# A nanobody interface on a UPF0223 family protein

The starting design was a nanobody (VHH) of 116 residues, modelled against a UPF0223 family protein from Bacillaceae. All structures and binding outcomes here were computed, and none was checked by experiment. Residues are numbered sequentially along each chain, not by an antibody scheme.

Target sequence: MSDQVYFPISQNWSTEEVIDVVQFFEVVHQAYMKGASREEIMSAYRAFQQVVPSKSEEKQHFKEYEKQSGEIPFYVVRNAKQAKAGAIIRMN

Starting nanobody: EVQLQASGGGLVQAGGSLRLSCAASRSIPNIILSGWYRQAPGKQRELVASILGNGVTLYPDSVKGRFAISRDNAENTVYLQMNSLKPEDTAVYYCNTYTRNNREFWGQGTQVTVSS

Structure prediction before any mutation:
């Protein structure tokens, strides 16, 4: 087995499901760049959870994303959950 | 107006390598996803690699460790390096690109045939 841990995806995901997962990680990236609203983050996270309802699988995807990007989706979601309506979440 | 041209397919012996190219006719702004799919006769199209706008890559287990997707923004081209090819990899390969504005672009297929 290679030393590289690939970001696992399900071959059973439809194109729309792949897009929903990717859109969540795009919003995470925006929170590290110019910021993203609490509402954008929570909406994207809910769509991600519909595709990836297992918490163990969610943790695996978050870990691989962090390994490749240096960005931490868990902290973005946590900060959004704790923020007031309308807040902009900015990780830098 | 934007067209994706997939190329680089061909006939190769098992264990061999091919590199597929997906060239856009011009720069595509706001890309969030580019990917490669394959479809064998009588089977559903399946995703084999994706690369996100920030460079994160995704693969299913069936190609893990054998395929590598990459992007060259200067050339408006996405590549799929396929190594250790198996007869089961025989399919028509298609590339796509998806943007923030829900625009989706697909290339014409390129045939990959792996002989035993």
């Amino acid at each position: 087995m290679s030393d590289q841990v690939y970001f696992p995806i399900s071959q059973n995901w439809s194109t729309e499901e792949v897009i929903d997962v990717v859109q969540f990680f795009e919003v995470v990236h925006q929170a590290y760049m110019k910021g993203a609203s609490r509402e954008e983050i929570m909406s994207a996270y809910r769509a991600f959870q519909q595709v990836v309802p297992s918490k163990s699988e969610e943790k695996q995807h978050f870990k691989e994303y962090e390994k490749q990007s240096g960005e931490i989706p868990f902290y973005v979601v946590r900060n959004a959950k704790q923020a007031k309506a309308g807040a902009i979440i900015r990780m830098n | 107006e934007v067209q994706l041209q997939a190329s680089g397919g061909g006939l190769v012996q098992a264990g061999g390598s091919l590199r597929l190219s997906c060239a856009a006719s011009r720069s595509i702004p706001n890309i969030i996803l580019s990917g490669w799919y394959r479809q064998a006769p009588g089977k559903q199209r399946e995703l084999v690699a994706s690369i996100l706008g920030n460079g994160v890559t995704l693969y299913p287990d069936s190609v893990k460790g054998r395929f590598a997707i990459s992007r060259d923004n200067a050339e408006n081209t996405v590549y799929l390096q396929m190594n250790s090819l198996k007869p089961e990899d025989t399919a028509v390969y298609y590339c796509n690109t998806y943007t923030r504005n829900n625009r989706e672009f697909w290339g014409q297929g390129t045939q990959v045939t792996v002989s035993s």

The binder lay along a target helix, with L33 (CDR1) and L52 (CDR2) against the target's V22. From CDR3, Y98 rested on the target's I19 and R100 formed a salt bridge with its E26. CDR2 also reached a second helical patch, at the target's Y65 and Q68, and joined framework residues in covering the target's N-terminal stretch from Y6 to Q11.

Each variant was built on the best design so far, called the baseline, and compared with it.

## Across the binding loops

Binding after L33F/Y59R/Y98D was predicted to be greatly reduced. The binder's L33, Y59 and Y98 had rested on the target's V22, Y6 and I19 respectively, and the variant could not be placed reliably. Replacing two aromatic rings with charges may have spoiled those contacts, but no single edit could be blamed.

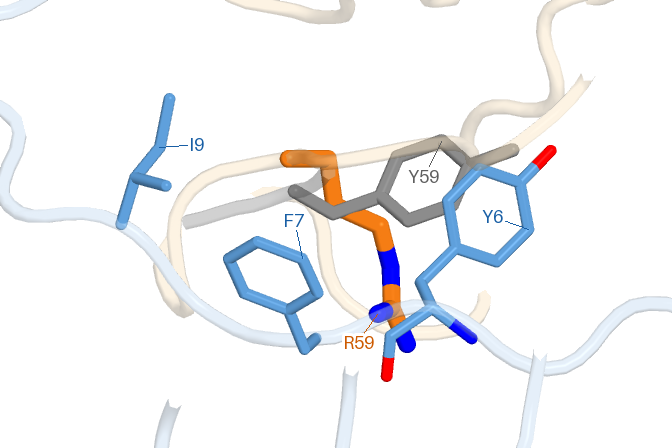
Y59R is shown near the target's Y6, F7 and I9, with the old side chain gray, the new one orange and target residues blue. These views use one predicted model apiece and draw its polar contacts as dashes; only those that persist from model to model count as bonds in the text.

With V56I/L58F/Y98R included, the binder was expected to track the baseline closely. It sat differently, however. Binder residue 56 left the target's F7, Y65 and Q68 for H29, residue 58 left F7 and I9 for P8, Y65 and Q68, and residue 98 moved from I19 to T15 and V18. The tie therefore said little about how these side chains would suit the original pose, and the baseline stayed.

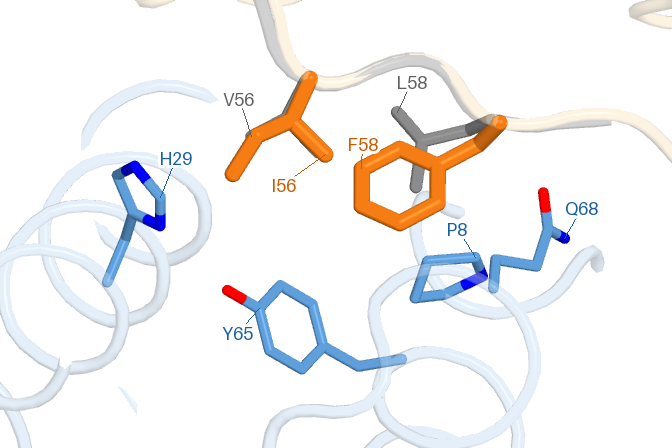
L58F and V56I are shown with the target's P8, H29, Y65 and Q68, the old binder laid onto the new pose.

Next to the baseline, the V56T variant was predicted to bind worse. The binder's V56 had nestled against the target's F7, Y65 and Q68, and with threonine no dependable pose emerged. Threonine has nearly valine's shape but replaces a methyl with a hydroxyl, which suggested that this site favored a nonpolar group.

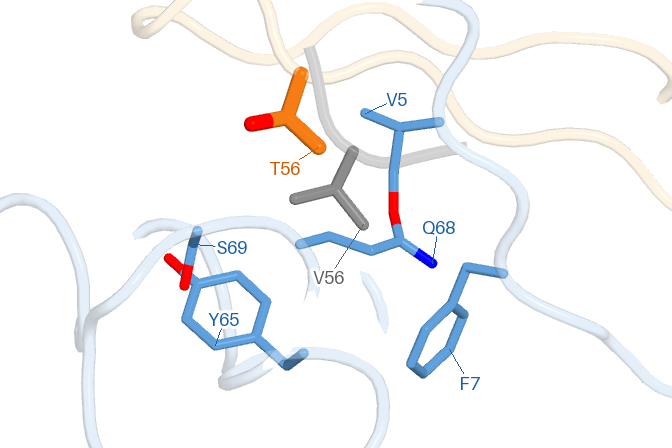
V56T is shown with the target's V5, F7, Y65, Q68 and S69.

When G53S/N101S/E104N was applied, the modelled binding strengthened. In CDR2, G53 had made no lasting contact, whereas serine donated a hydrogen bond to the target's E26. In CDR3, residue 101 stayed clear of the target, and residue 104 brushed I19 as well as T15. The binder's I32 lost its contact with the target's Q23. The new hydrogen bond was a plausible source of the gain, though it was not tested alone. All three edits entered the baseline.

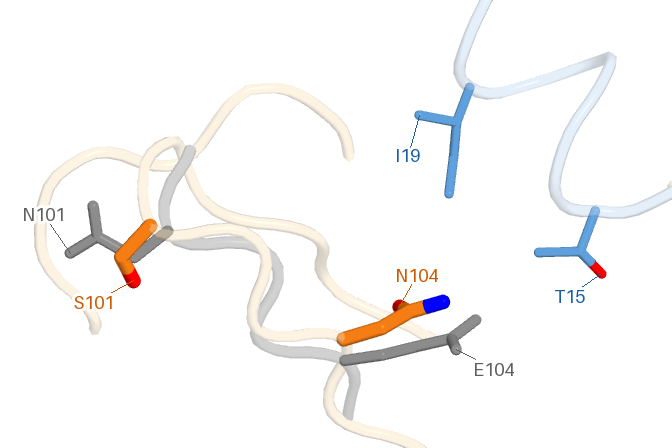
E104N and N101S are shown with the target's T15 and I19.

## CDR2 and its neighbors

The sequence containing S53Y was predicted to bind far more loosely. Serine's hydrogen bond to the target's E26 gave way to a model with no trustworthy placement. Tyrosine also has a hydroxyl, but carries it beyond a large ring that probably did not fit here.

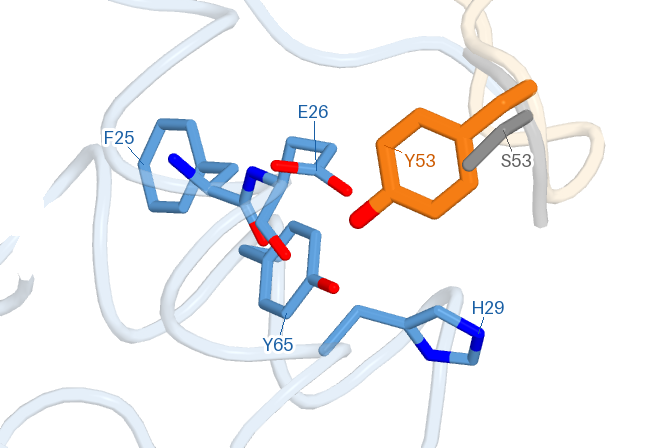
S53Y is shown with the target's F25, E26, H29 and Y65.

After G55W/V56Y, the computed affinity was much lower. Binder residue 55 only grazed the target's Q68, whether glycine or tryptophan. Y56 kept valine's contacts with the target's Y65 and Q68 and added F25. The contacts did not explain the loss, although two bulky rings, one replacing a flexible glycine, may have strained the loop.

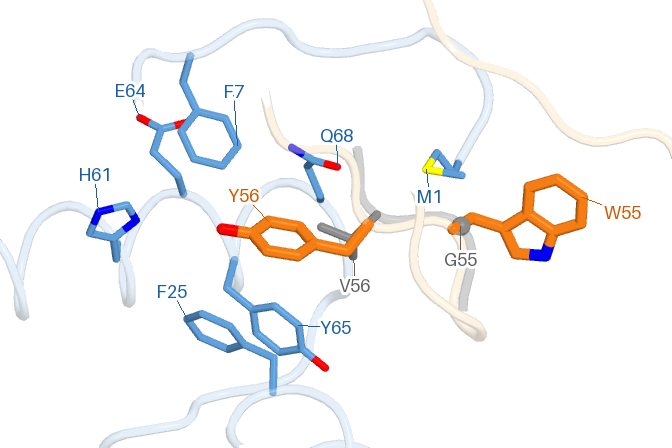
V56Y and G55W are shown with the target's M1, F7, F25, H61, E64, Y65 and Q68.

Predicted binding after L52V fell sharply. Both side chains met the target's V22, so the partner was unchanged. Valine is shorter and branches closer to the backbone, and it may have filled the space less snugly than leucine.

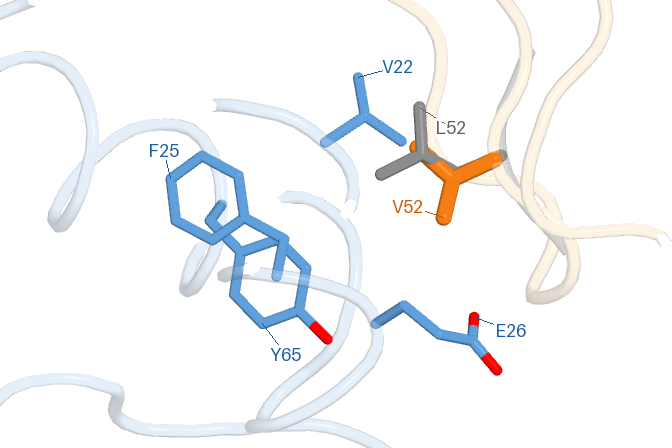
L52V is shown with the target's V22, F25, E26 and Y65.

A binder carrying T57F/Y59D/R100K was expected to underperform the baseline. Its F57 kept the backbone hydrogen bond to the target's Q68 but traded threonine's additional hydrogen bond for packing. D59 only skimmed the target's Y6 and F7, where tyrosine had leaned on Y6. K100 lost arginine's salt bridge, lightly touching the target's E26 and Q30 instead. Any of these changes could have contributed.

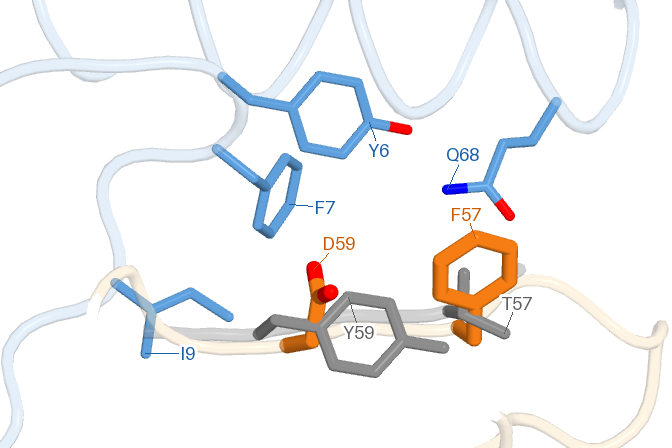
T57F and Y59D are shown with the target's Y6, F7, I9 and Q68.

Compared with the baseline, the I32K/N54S/V56Q variant bound far worse in the prediction, and its position was uncertain. The binder's I32 had lain against the target's E26, N54 had touched H29 and hydrogen-bonded to Y65, and V56 had met Y65 and Q68. A polar residue at 56 recalled V56T, but the other edits clouded that comparison.

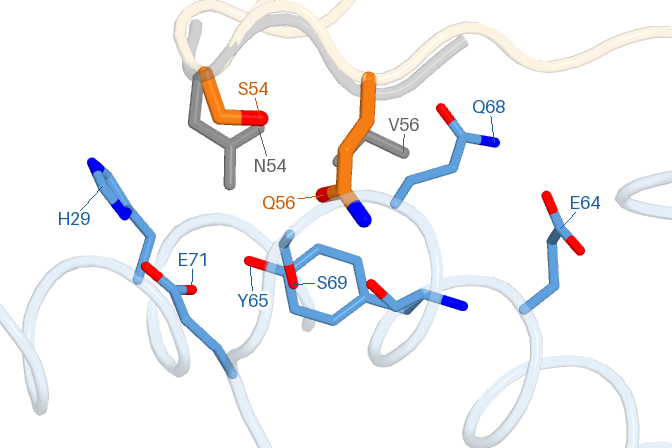
V56Q and N54S are shown with the target's H29, E64, Y65, Q68, S69 and E71, the variant laid onto the earlier design's pose.

## Binder positions 33, 57 and 59

With L33M/T57H/Y59N applied, binding was predicted to strengthen. The binder's M33 kept leucine's contact with the target's V22 but not with I19, and H57 retained only the backbone hydrogen bond to Q68. N59 gave up tyrosine's contact with the target's Y6 and made a backbone-to-backbone hydrogen bond with F7. These trades offered no clear explanation, but showed that the ring at 59 was dispensable in this combination. The variant became the baseline.

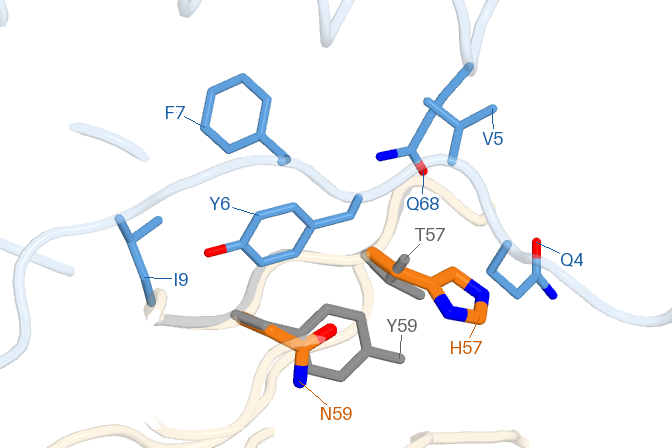
Y59N and T57H are shown with the target's Q4, V5, Y6, F7, I9 and Q68.

The sequence containing M33Q bound more tightly in the model. Glutamine lay against the target's V22 as methionine had, while the binder's I32 gained a contact with V22 and its N54 a hydrogen bond to the target's E71, in a loop. Glutamine's methylene groups can cover a nonpolar surface while its amide stays solvated, and the benefit may have come through small adjustments elsewhere. The edit was carried forward.

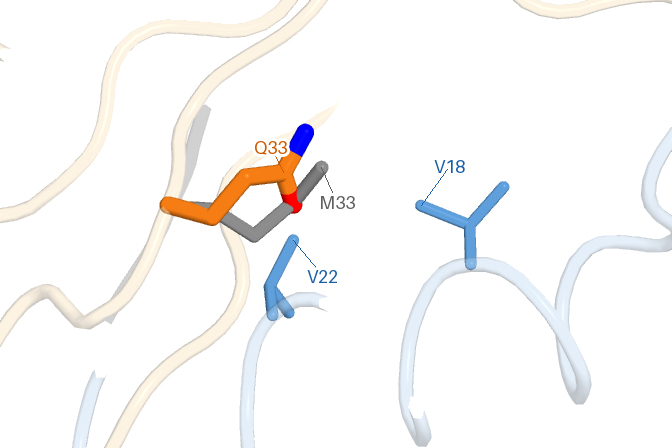
M33Q is shown with the target's V18 and V22.

After H57T/N59P, the predicted affinity was higher. Restoring the binder's T57 recovered the additional hydrogen bond to the target's Q68. N59 no longer held a lasting contact in the baseline, and proline merely brushed the target's S10. The binder also shifted, bringing L58 against the target's F25 and framework residue P60 against its E64. Proline restricts the backbone and may have encouraged this seating, though its effect could not be separated from threonine's. Both edits were kept.

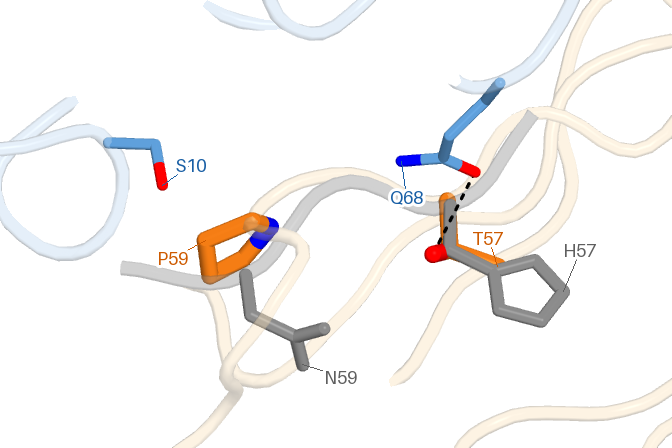
H57T and N59P are shown with the target's S10 and Q68.

## The helix face from V18 to E26

Binding after S50G/Y98F/N102G was computed to be reduced. In CDR3, F98 still covered the target's I19 and Q23 but lacked the hydroxyl that had hydrogen-bonded to Q23, and G102 lost asparagine's hydrogen bond to the same residue. The target's V18 lost both a light touch from binder residue 50 and its contact with framework residue Y37. Leaving Q23 without these polar partners was one likely cost.

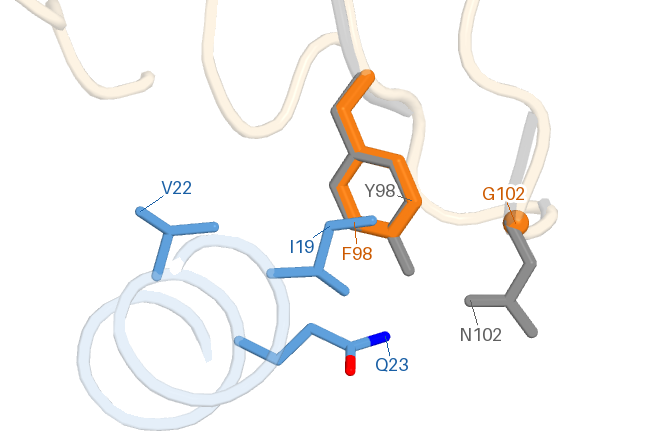
Y98F and N102G are shown with the target's I19, V22 and Q23.

With L52K included, the binder was expected to fall far short of the baseline. Leucine had fitted against the target's V22 and F25. Lysine kept F25, reached Y65 and formed a salt bridge with E26, but left V22. The binder's I32 also lost V22, and its S53 lost the hydrogen bond to E26. The salt bridge apparently could not repay that disruption. Together with L52V, this suggested that the site needed leucine's shape as well as its nonpolar character.

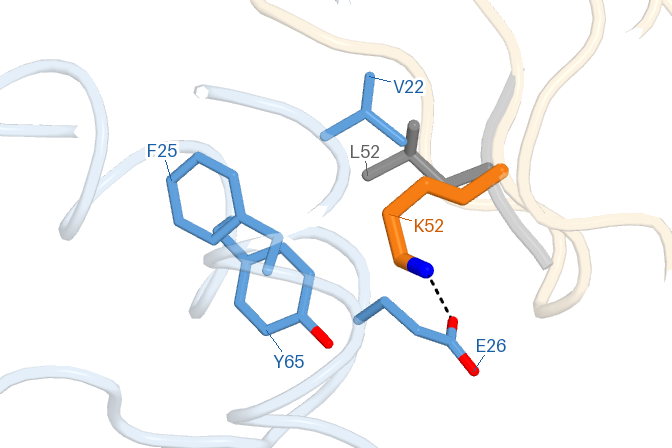
L52K is shown with the target's V22, F25, E26 and Y65.

Next to the baseline, the Y98A variant was predicted to bind much worse. Alanine still touched the target's I19 but lost both the packing and the hydrogen bond with Q23. The binder's I32 picked up a contact with Q23, seemingly a poor substitute. In this pose, tyrosine probably mattered for its reach across both target residues.

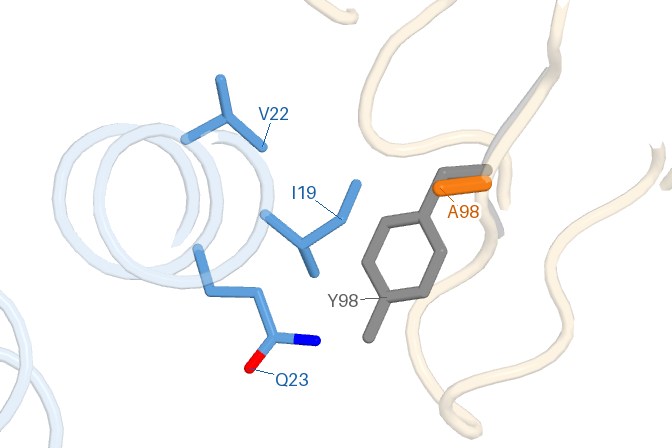
Y98A is shown with the target's I19, V22 and Q23.

When L52G/V56L/N102D was applied, the modelled binding weakened greatly, and no reliable arrangement was found. The binder's L52 had covered the target's V22 and F25, V56 had met Y65, Q68 and S69, and N102 had hydrogen-bonded to Q23. Removing the side chain at 52 was a natural suspect given the earlier variants there, so leucine at 56 could not be judged separately.

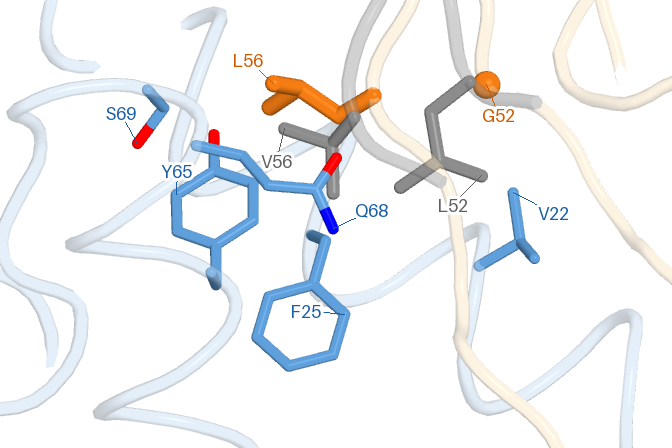
V56L and L52G are shown with the target's V22, F25, Y65, Q68 and S69.

The sequence containing S53N/V56N was predicted to bind far more loosely. It had no dependable pose, so nothing could be seen replacing S53's hydrogen bond to the target's E26 or V56's fit against its Y65, Q68 and S69. A larger residue at 53 and a polar one at 56 each echoed an unfavorable single edit, and either may have been responsible.

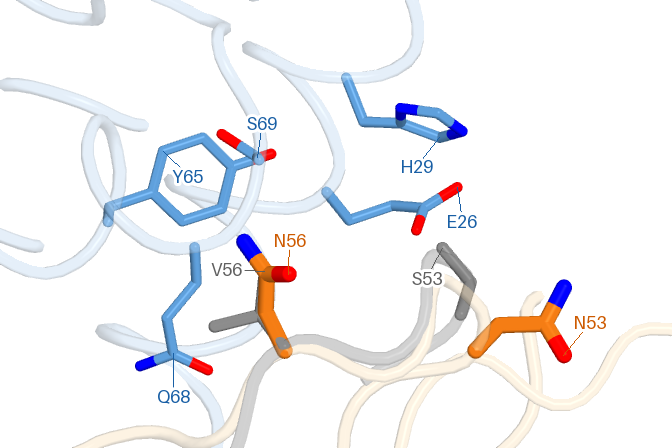
V56N and S53N are shown with the target's E26, H29, Y65, Q68 and S69.

## The whole interface

The best design was the baseline established by H57T/N59P. It differed from the start by L33Q/G53S/Y59P/N101S/E104N and was predicted to bind far better, with a confidently modelled interface.

Final nanobody: EVQLQASGGGLVQAGGSLRLSCAASRSIPNIIQSGWYRQAPGKQRELVASILSNGVTLPPDSVKGRFAISRDNAENTVYLQMNSLKPEDTAVYYCNTYTRSNRNFWGQGTQVTVSS

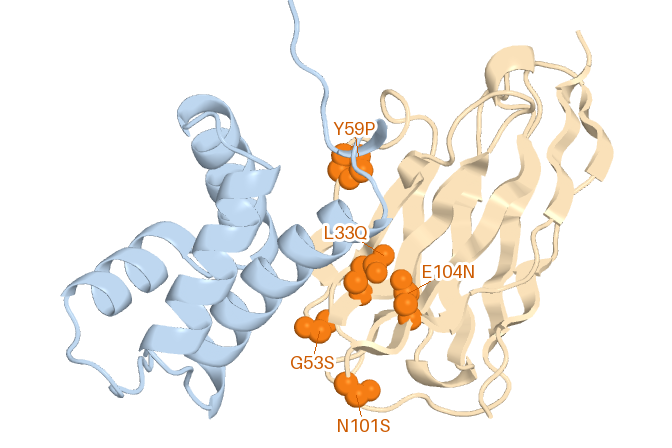
The final complex is shown with the target pale blue, the binder pale orange and the side chains that differ from the start as orange spheres.

The predictions favored a binder that covered the target's V22 and F25 with nonpolar groups. Leucine at binder position 52 was central, supported by I32 and L58, and glutamine was preferred to methionine at 33. On the target's Y65 and Q68, they favored a compact nonpolar valine at 56, flanked by hydrogen bonds from N54 and T57. Proline at 59 accompanied the best pose, which no longer relied on the target's Y6, F7 or I9.

Around that core, the favored design paired the target's E26 with a small serine at 53 and an arginine at 100. Its Y98 spanned the target's I19 and Q23, with N102 also hydrogen-bonding to Q23. Framework residues Y37 and L47 covered the target's V18, and W106 met its T15, though these positions were never varied.

The clearest changes to avoid, according to the predictions, were a shorter or charged side chain at 52, a bulky ring at 53, a polar residue at 56 and removal of the ring at 98. A new salt bridge or aromatic contact did not guarantee better predicted binding, so each is best weighed against the fit it disturbs.